# Reading side-chain swaps in a cutinase minibinder

The starting design is a helical minibinder of 84 residues that sits across several loops and helices of a cutinase from Agaricales.

Target sequence: MGAMAMAVPVVRRHECASVYLIHAAGTFENGLGVVGKPLAGNLTDVLPSFAAVGLDSSAEYDATVAEGGQTMGDLIANLSSTCPEQKFILSGYSKGAMVVHATDLSDELKSHVCGISVFGDPDDAKGLAAGRGLADVWPIVDPVIGVNVAPFCNDGDAICDGGLDIATHLAYATDGSVTQAAAVLAAACA

Starting binder: GDDDDEDSEEQQKAYAKAMKEIYKLSKKLASKMVGSEEELRKVMRKLAVELFDDKSGKKIFDKYKDSDDKEEVLKKQVKKLLKE

Modelled complex:
Amino acid sequence: MGAMAMAVPVVRRHECASVYLIHAAGTFENGLGVVGKPLAGNLTDVLPSFAAVGLDSSAEYDATVAEGGQTMGDLIANLSSTCPEQKFILSGYSKGAMVVHATDLSDELKSHVCGISVFGDPDDAKGLAAGRGLADVWPIVDPVIGVNVAPFCNDGDAICDGGLDIATHLAYATDGSVTQAAAVLAAACA
Amino acid sequence: GDDDDEDSEEQQKAYAKAMKEIYKLSKKLASKMVGSEEELRKVMRKLAVELFDDKSGKKIFDKYKDSDDKEEVLKKQVKKLLKE
């Protein structure tokens, strides 16, 4: 009886979560950052099989947006090779939203993306993507299957809304946006 | 672990405070340099985008933090953005 407990860990190593959040944090943030931490927490609370990671190279001081997009795509491919039925939520705050836009995937992998959420997105459709198709704005979207996109842009946000307020760009973590994002993403990826 | 997380949160709060200060002062200065609200919105968006870019944000933050004349640093930054 005791030998069985010692030989088989309570938590399986190398288990595949059904839904996996990859979050690209903002400038001067590490890991999940100020938005990704509460987003991952809310999703953990409502999804029975969930894991999350903050995208290291996309959020680090010296990383470029293009390098972040490459890292995100490579991570998805890596996880999918080990966990072929895993679905992905891709999210980004500020600079990290640009990383999500810069991510490309093989056509096969696009169907594994079940949700996208962005906060304070510099490439927001209000300024950059008006009149463009969803797959033109989000290269990771399968144009036939589509994906649920939950974009959050506070009124007056100087980055995404053309306003004159930086405080609203700094408020997403605590102003209810994360709660709303988690609800939409959980419904889309359940 | 936990000590590193607390130090990182403290640094993020200090960065956010500094960015708010830089933005507010730059908006005051820019409003005296432009002739319309539309021009103010354009230059202030350019500044916000630079503040939230790792390389340009670090340069602006370091010049601001290290300067004896913080207004002059930000005036130069706003003038640069108006020419672009």

The binder's first two helices gather around target L164 and reach nearby I159, I166 and L170. Its first and third helices meet target F28, while loop residue D54 pairs with target K95. Every verdict on binding here comes from a prediction, as does every structure, and nothing is measured.

Each variant makes swaps in the binder and is compared with the baseline, the best design so far.

## 1. Y23F and R41N

Binder Y23, in helix 1, lies against target A158, L164, D165 and I166. Binder R41, in helix 2, touches target L164 and hydrogen-bonds to the G162 backbone. What follows from Y23F and R41N?

The pair is expected to reduce affinity. F23 keeps only target L164 and I166, and N41 just grazes L164. Binder K27 and L40 also lose interactions with that leucine, so a looser hold around it may be the cause.

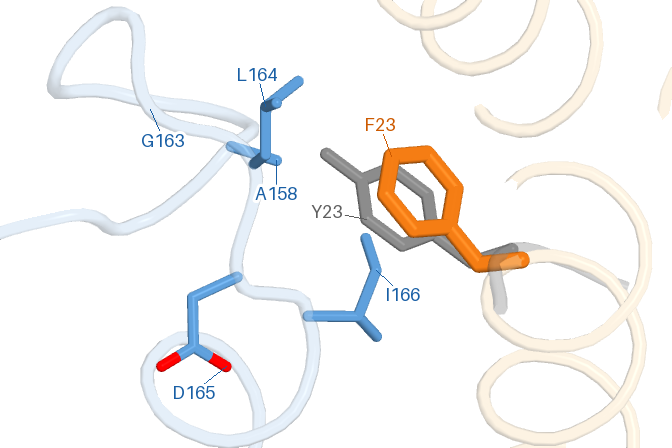
Y23F is shown near target A158, L164 and I166, with the old side chain gray, the new one orange and target residues blue. Here and below, any dashes link polar atoms that lie close in one sampled model; a bond that most other predictions lack is treated as absent in the text.

## 2. A16L, K20W, D53Q and D54Y

Binder K20 rests on target I166 and L170, and D54 forms a salt bridge with target K95. Binder A16 and D53 skim target L170 and T27, respectively. How do the bulkier A16L, K20W, D53Q and D54Y fare?

They are expected to reduce affinity sharply. No reliable pose emerges, so contacts cannot identify the swap responsible.

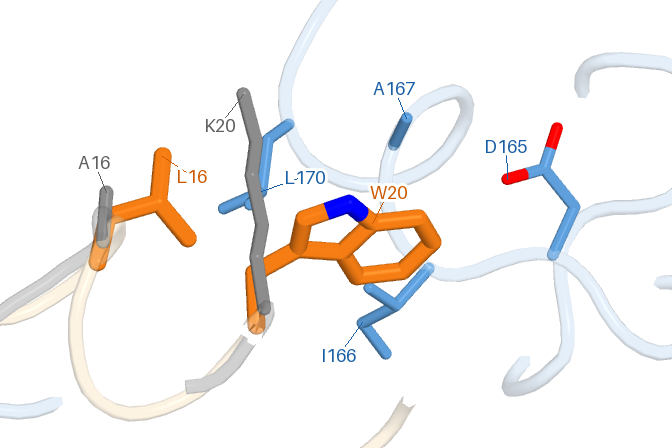
K20W and A16L are laid onto the baseline pose beside target I166, A167 and L170.

## 3. K20W and D54T

What if K20W replaces the lysine on target I166 and L170, while D54T replaces the partner of target K95?

Again the swaps are expected to reduce affinity greatly, and the binder's placement is uncertain. K20W is shared with the previous variant, suggesting that a rigid indole fits poorly where a flexible lysine lies, though it is never tested alone.

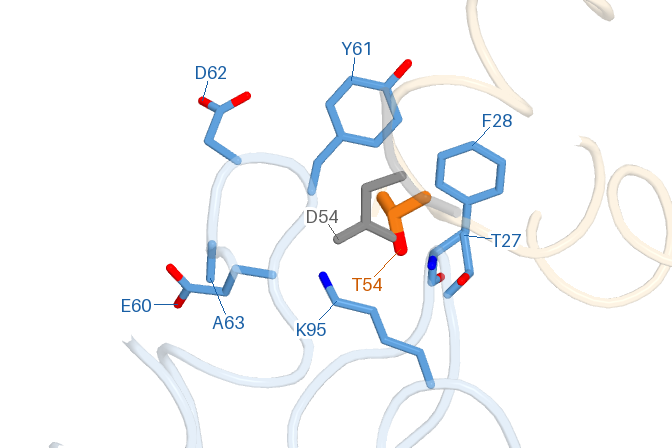
D54T is laid onto the baseline pose near target T27, F28, D62 and K95.

## 4. R41H and D54Y

R41H shortens the residue reaching target G162 and L164, and D54Y removes the charge facing target K95. What do two rings do here?

This variant is expected to enhance affinity, and both swaps enter the baseline. H41 stays against target L164, while Y54 meets target T27, F28 and D62. Binder E9 gains a salt bridge with target K37, and R45 moves from the backbones of target P122 and I159 to G127 and L128. The new contacts may outweigh those lost, but neither swap can take sole credit.

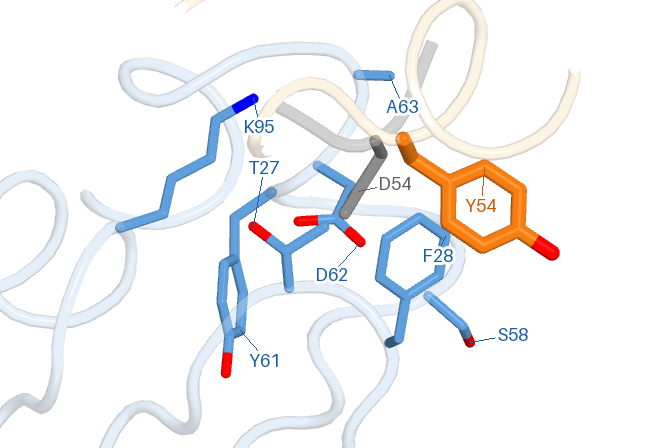
D54Y appears among target T27, F28, D62 and K95.

## 5. H41R and K58R

Binder H41 touches target L164, and K58, in helix 3, touches target F28. How does arginine serve at both sites, through H41R and K58R?

The combination is expected to reduce affinity substantially. R41 still meets target L164, while R58 only brushes target F28. These small contact changes do not explain so large a loss.

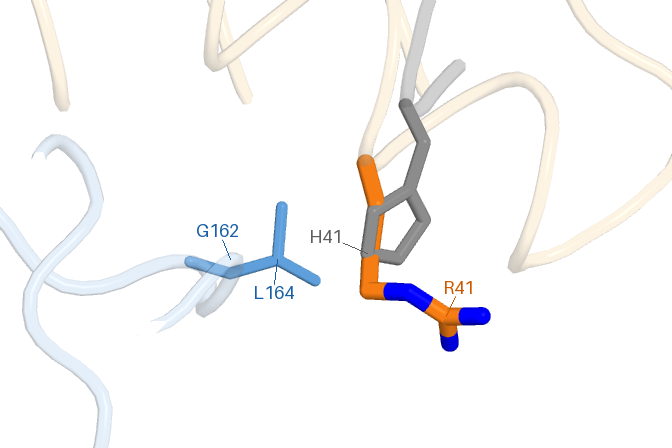
H41R is shown beside target G162 and L164.

## 6. L40N and D53N

In the baseline's helix 2, L40 leans on target L164 and D53 now forms the salt bridge with target K95. What happens with L40N and D53N?

The two amides are expected to reduce affinity by a wide margin. N40 has no lasting target contact, and N53 merely skims target T27. Giving up a hydrophobic contact and a charge pair with little in return is the likely cost.

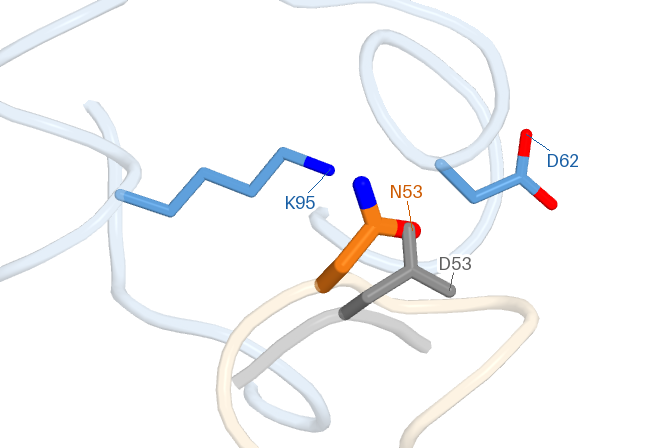
D53N is shown with target D62 and K95.

## 7. Y15L, D53S, G57K and K58L

Binder Y15 and K58 contact target F28, G57 grazes it, and D53 pairs with target K95. Where do Y15L, D53S, G57K and K58L lead?

Together they are expected to reduce affinity severely, with no dependable pose. Remodelling so much around target F28 while removing a salt bridge may be too disruptive.

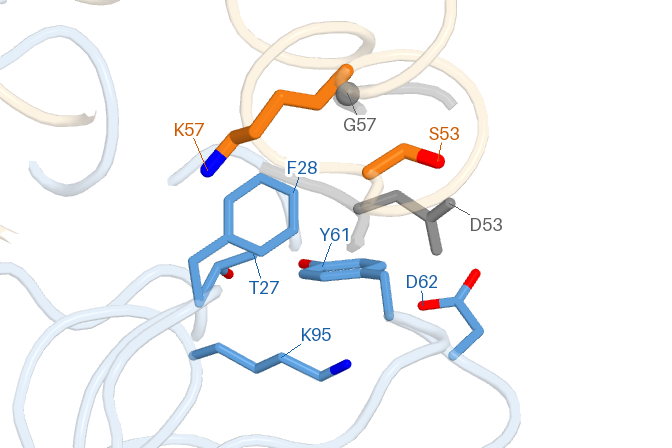
D53S and G57K appear near target T27, F28, D62 and K95.

## 8. Y15N and D53L

Y15N puts a small amide in place of the helix 1 ring on target F28, and D53L makes the partner of target K95 hydrophobic. How does that trade work out?

It is expected to enhance affinity, and both swaps carry forward. N15 still touches target F28, although binder Y54 loses that contact. L53 nestles among target K95, M98, P122 and L128, and its backbone hydrogen-bonds to K95. Leucine plausibly suits this largely nonpolar patch, which includes the lysine's hydrocarbon stem, though Y15N may also contribute.

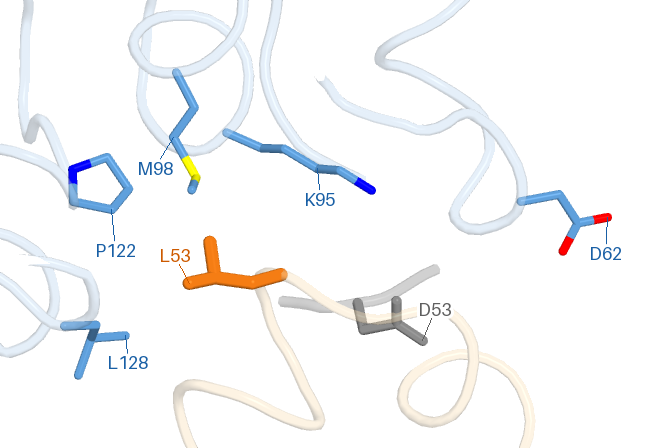
D53L is shown among target K95, M98, P122 and L128.

## 9. N15Y, A48V, V49I and F61I

Binder N15 and F61 touch target F28, while A48 and V49, in helix 2, touch target L128. What comes of N15Y, A48V, V49I and F61I?

The set is expected to reduce affinity markedly. V48 now meets target A158 and I159, and the other swapped positions keep their partners. Binder K27 loses its hold on target L164, while Y23 leaves target A158 and bonds to the L164 backbone. Extra bulk on helix 2 may be disturbing the neighbouring helix's fit.

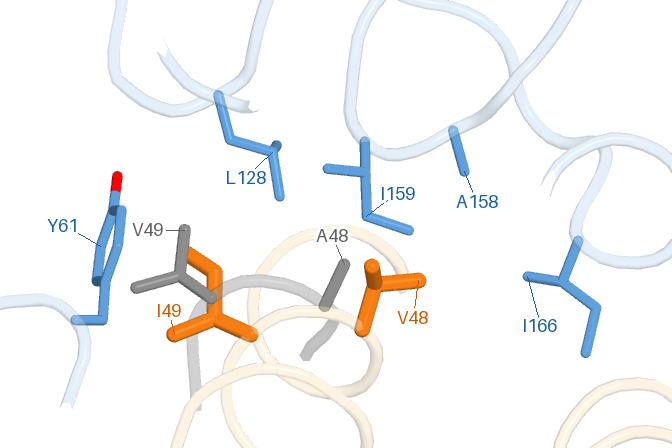
A48V and V49I appear beside target L128, A158 and I159.

## 10. K27L, R45L, Y54L and F61L

Binder K27 touches target L164 and bonds to its backbone, while R45 touches target L128 and bonds to the G127 backbone. Binder Y54 grazes target Y61, and binder F61 meets target F28. What if K27L, R45L, Y54L and F61L make them all leucine?

This is expected to reduce affinity. The leucines keep the same side-chain neighbours, but both hydrogen bonds disappear. Leucine's side chain cannot donate to a backbone carbonyl, which probably contributes to the loss.

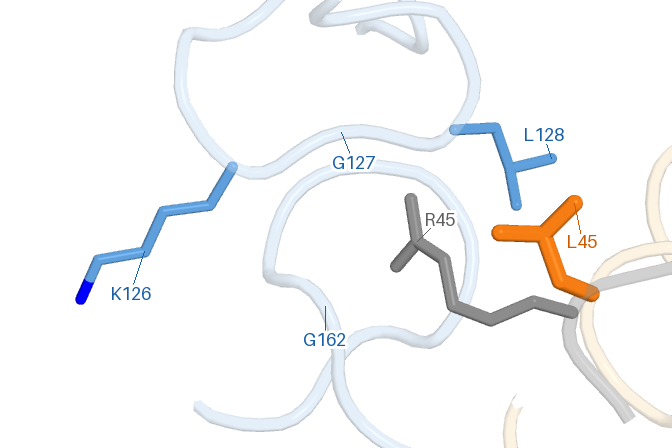
R45L is shown near target K126, G127 and L128.

## 11. F52D and F61Y

Binder F52, in helix 2, lies on target I159 and I166, with its backbone bonded to target T27. Binder F61 contacts target F28. How do F52D and F61Y affect the design?

They are expected to reduce affinity drastically, and the pose is unresolved. F52D is the likelier cause, since it puts a short, charged group against hydrophobic residues, but the hydroxyl added by F61Y cannot be cleared.

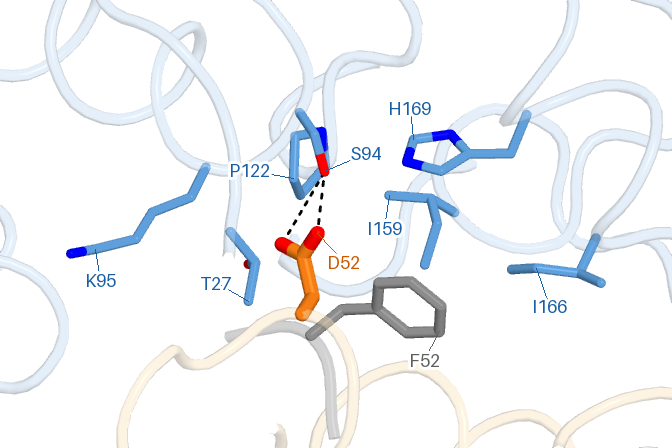
F52D appears among target T27, I159, I166 and H169.

## 12. A16Q, Y23Q, L53I and K58R

Binder A16 skims target L170, Y23 covers target A158, L164 and I166, L53 occupies the patch around target M98, and K58 now touches target Y61. What do A16Q, Y23Q, L53I and K58R do?

The variant is expected to reduce affinity heavily, and the pose shifts. Q16 meets target L170 and R58 stays on target Y61. Q23 keeps target I166 and bonds to the L164 backbone, but binder K27 and L40 let go of that leucine. I53 retains its backbone bond yet rests only on target M98 and P122. Thinner packing at both patches is a plausible reason.

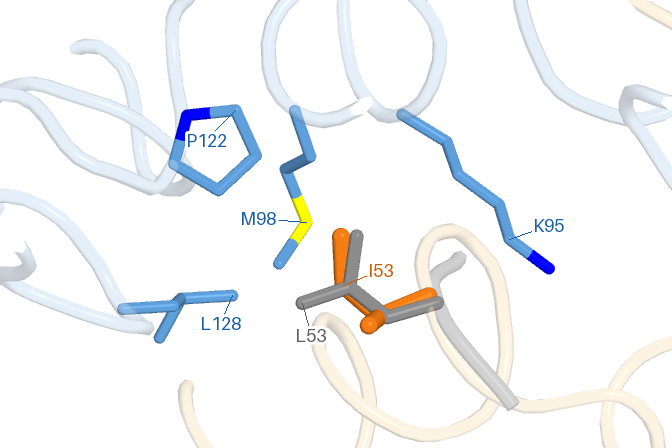
L53I is shown with target K95, M98, P122 and L128.

## 13. N15Y and M19R

Binder N15 and M19 both face target F28 from helix 1. What is the effect of N15Y with M19R?

These swaps are expected to reduce affinity strongly. Y15 touches target F28 and Y61, R19 leaves F28 to bond with the target T27 backbone, and binder S8 bonds to target N30. The added hydrogen bonds may be poor compensation for methionine's nonpolar contact with the ring.

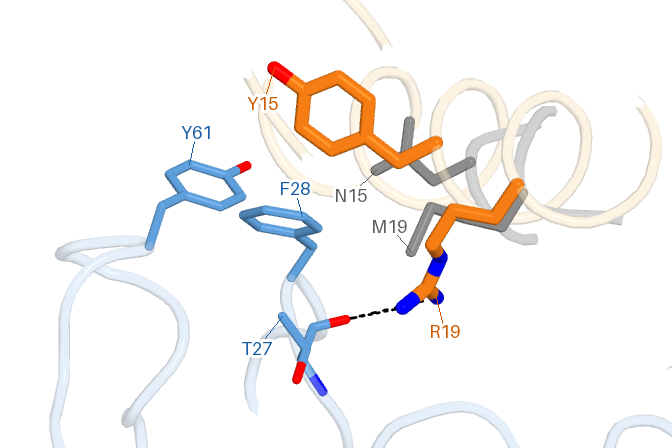
M19R and N15Y appear beside target T27, F28 and Y61.

## 14. M19T and R45L

M19T shortens a side chain on target F28, and R45L replaces the arginine holding target G127 and L128. How does the design respond?

The pair is expected to reduce affinity steeply, leaving no trustworthy pose to inspect. Both positions also change in earlier unfavourable variants, which hints that methionine and arginine matter here.

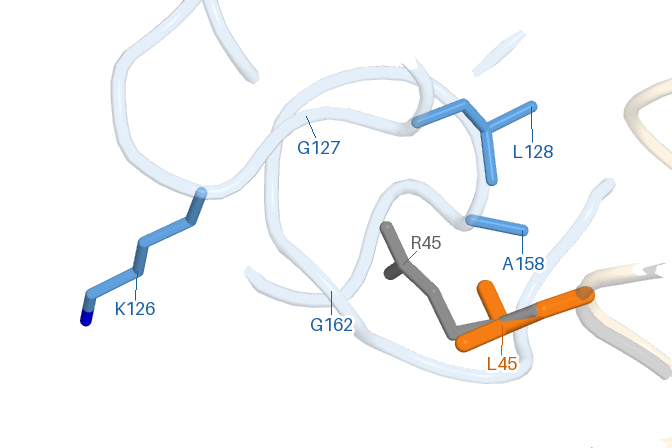
R45L is shown near target G127, L128 and A158.

## 15. K24D, Y54D, K58R and F61L

Binder K24, in helix 1, touches target I166. Binder K58 meets target Y61, which Y54 only brushes, and binder F61 lies on target F28. What results from K24D, Y54D, K58R and F61L?

The combination is expected to enhance affinity, and all four swaps join the baseline. Neither aspartate keeps a stable target contact, while R58 and L61 both rest against target F28. Helix 3 may fit that ring better, but K58R and F61L each also occur in unfavourable variants, so the contacts leave the cause open.

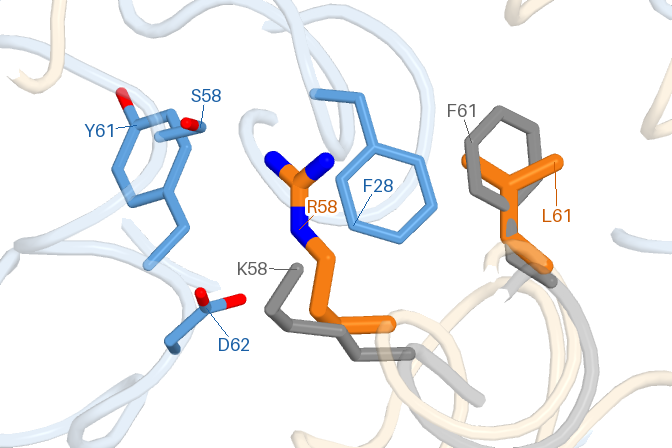
K58R and F61L appear with target F28, Y61 and D62.

## 16. E6T, Q12I, R45N and G57Y

Binder E6 has no settled target partner, Q12 touches target E29, R45 holds target G127 and L128, and G57 skims target F28. Where do E6T, Q12I, R45N and G57Y leave things?

Affinity is expected to stay about the same, so the baseline stands. In a shifted pose, T6 remains free, I12 keeps target E29, and N45 keeps target L128 without the hydrogen bond. Y57 meets target T27 and, along with binder A16, target F28. Binder R58 and L61 leave that ring, and A48 leaves target L128. Gains and losses may simply cancel.

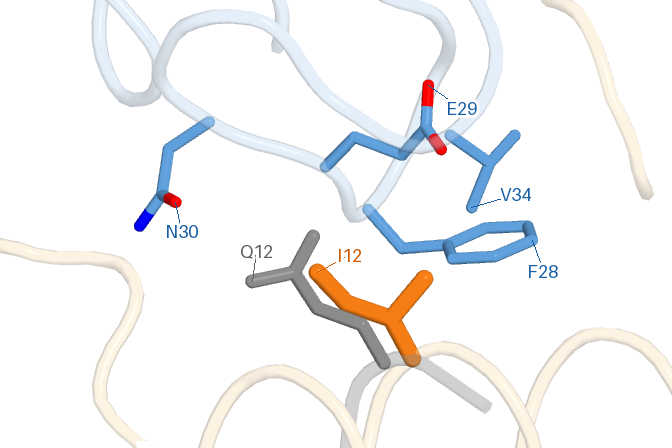
Q12I is shown near target F28, E29, N30 and V34.

## What this target wants from a binder

The best design overall is variant 15: GDDDDEDSEEQQKANAKAMKEIYDLSKKLASKMVGSEEELHKVMRKLAVELFLDKSGRKILDKYKDSDDKEEVLKKQVKKLLKE

It carries Y15N, K24D, R41H, D53L, K58R and F61L, with position 54 back at aspartate. Together these swaps are expected to enhance affinity greatly over the start, and the interface is predicted with confidence.

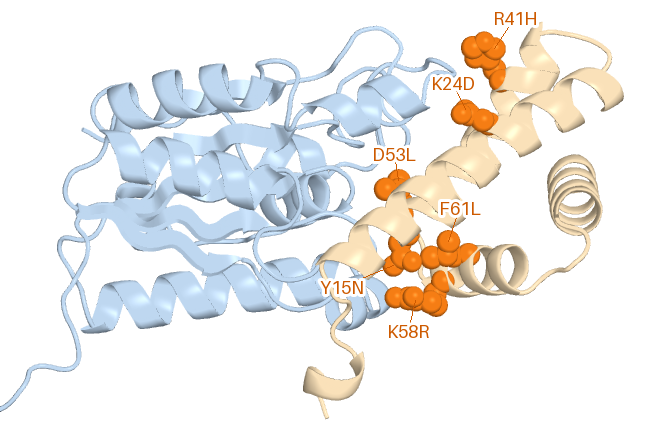
The final complex shows the target in pale blue and the binder in pale orange, with side chains that differ from the start as orange spheres.

The predictions favor close cover of the target's hydrophobic patches, although grouped swaps make each preference an inference. Target L164 is enclosed by binder Y23, K27, L40, H41 and M44, a mix of rings and hydrocarbon chains. Target I159 and I166 take an aromatic at binder position 52, and the patch around target M98 and L128 takes leucine at 53, with small A48 and V49 alongside. Target F28 is met by flexible, nonpolar M19, supported by R58 and L61.

They also favor long hydrogen-bond donors at binder positions 27 and 45 to reach the target backbone, though one shifted pose manages with N45. They weigh against variants that put tryptophan at 20, restore tyrosine at 15, enlarge 48 and 49, or place polar side chains at 19, 40 or 52.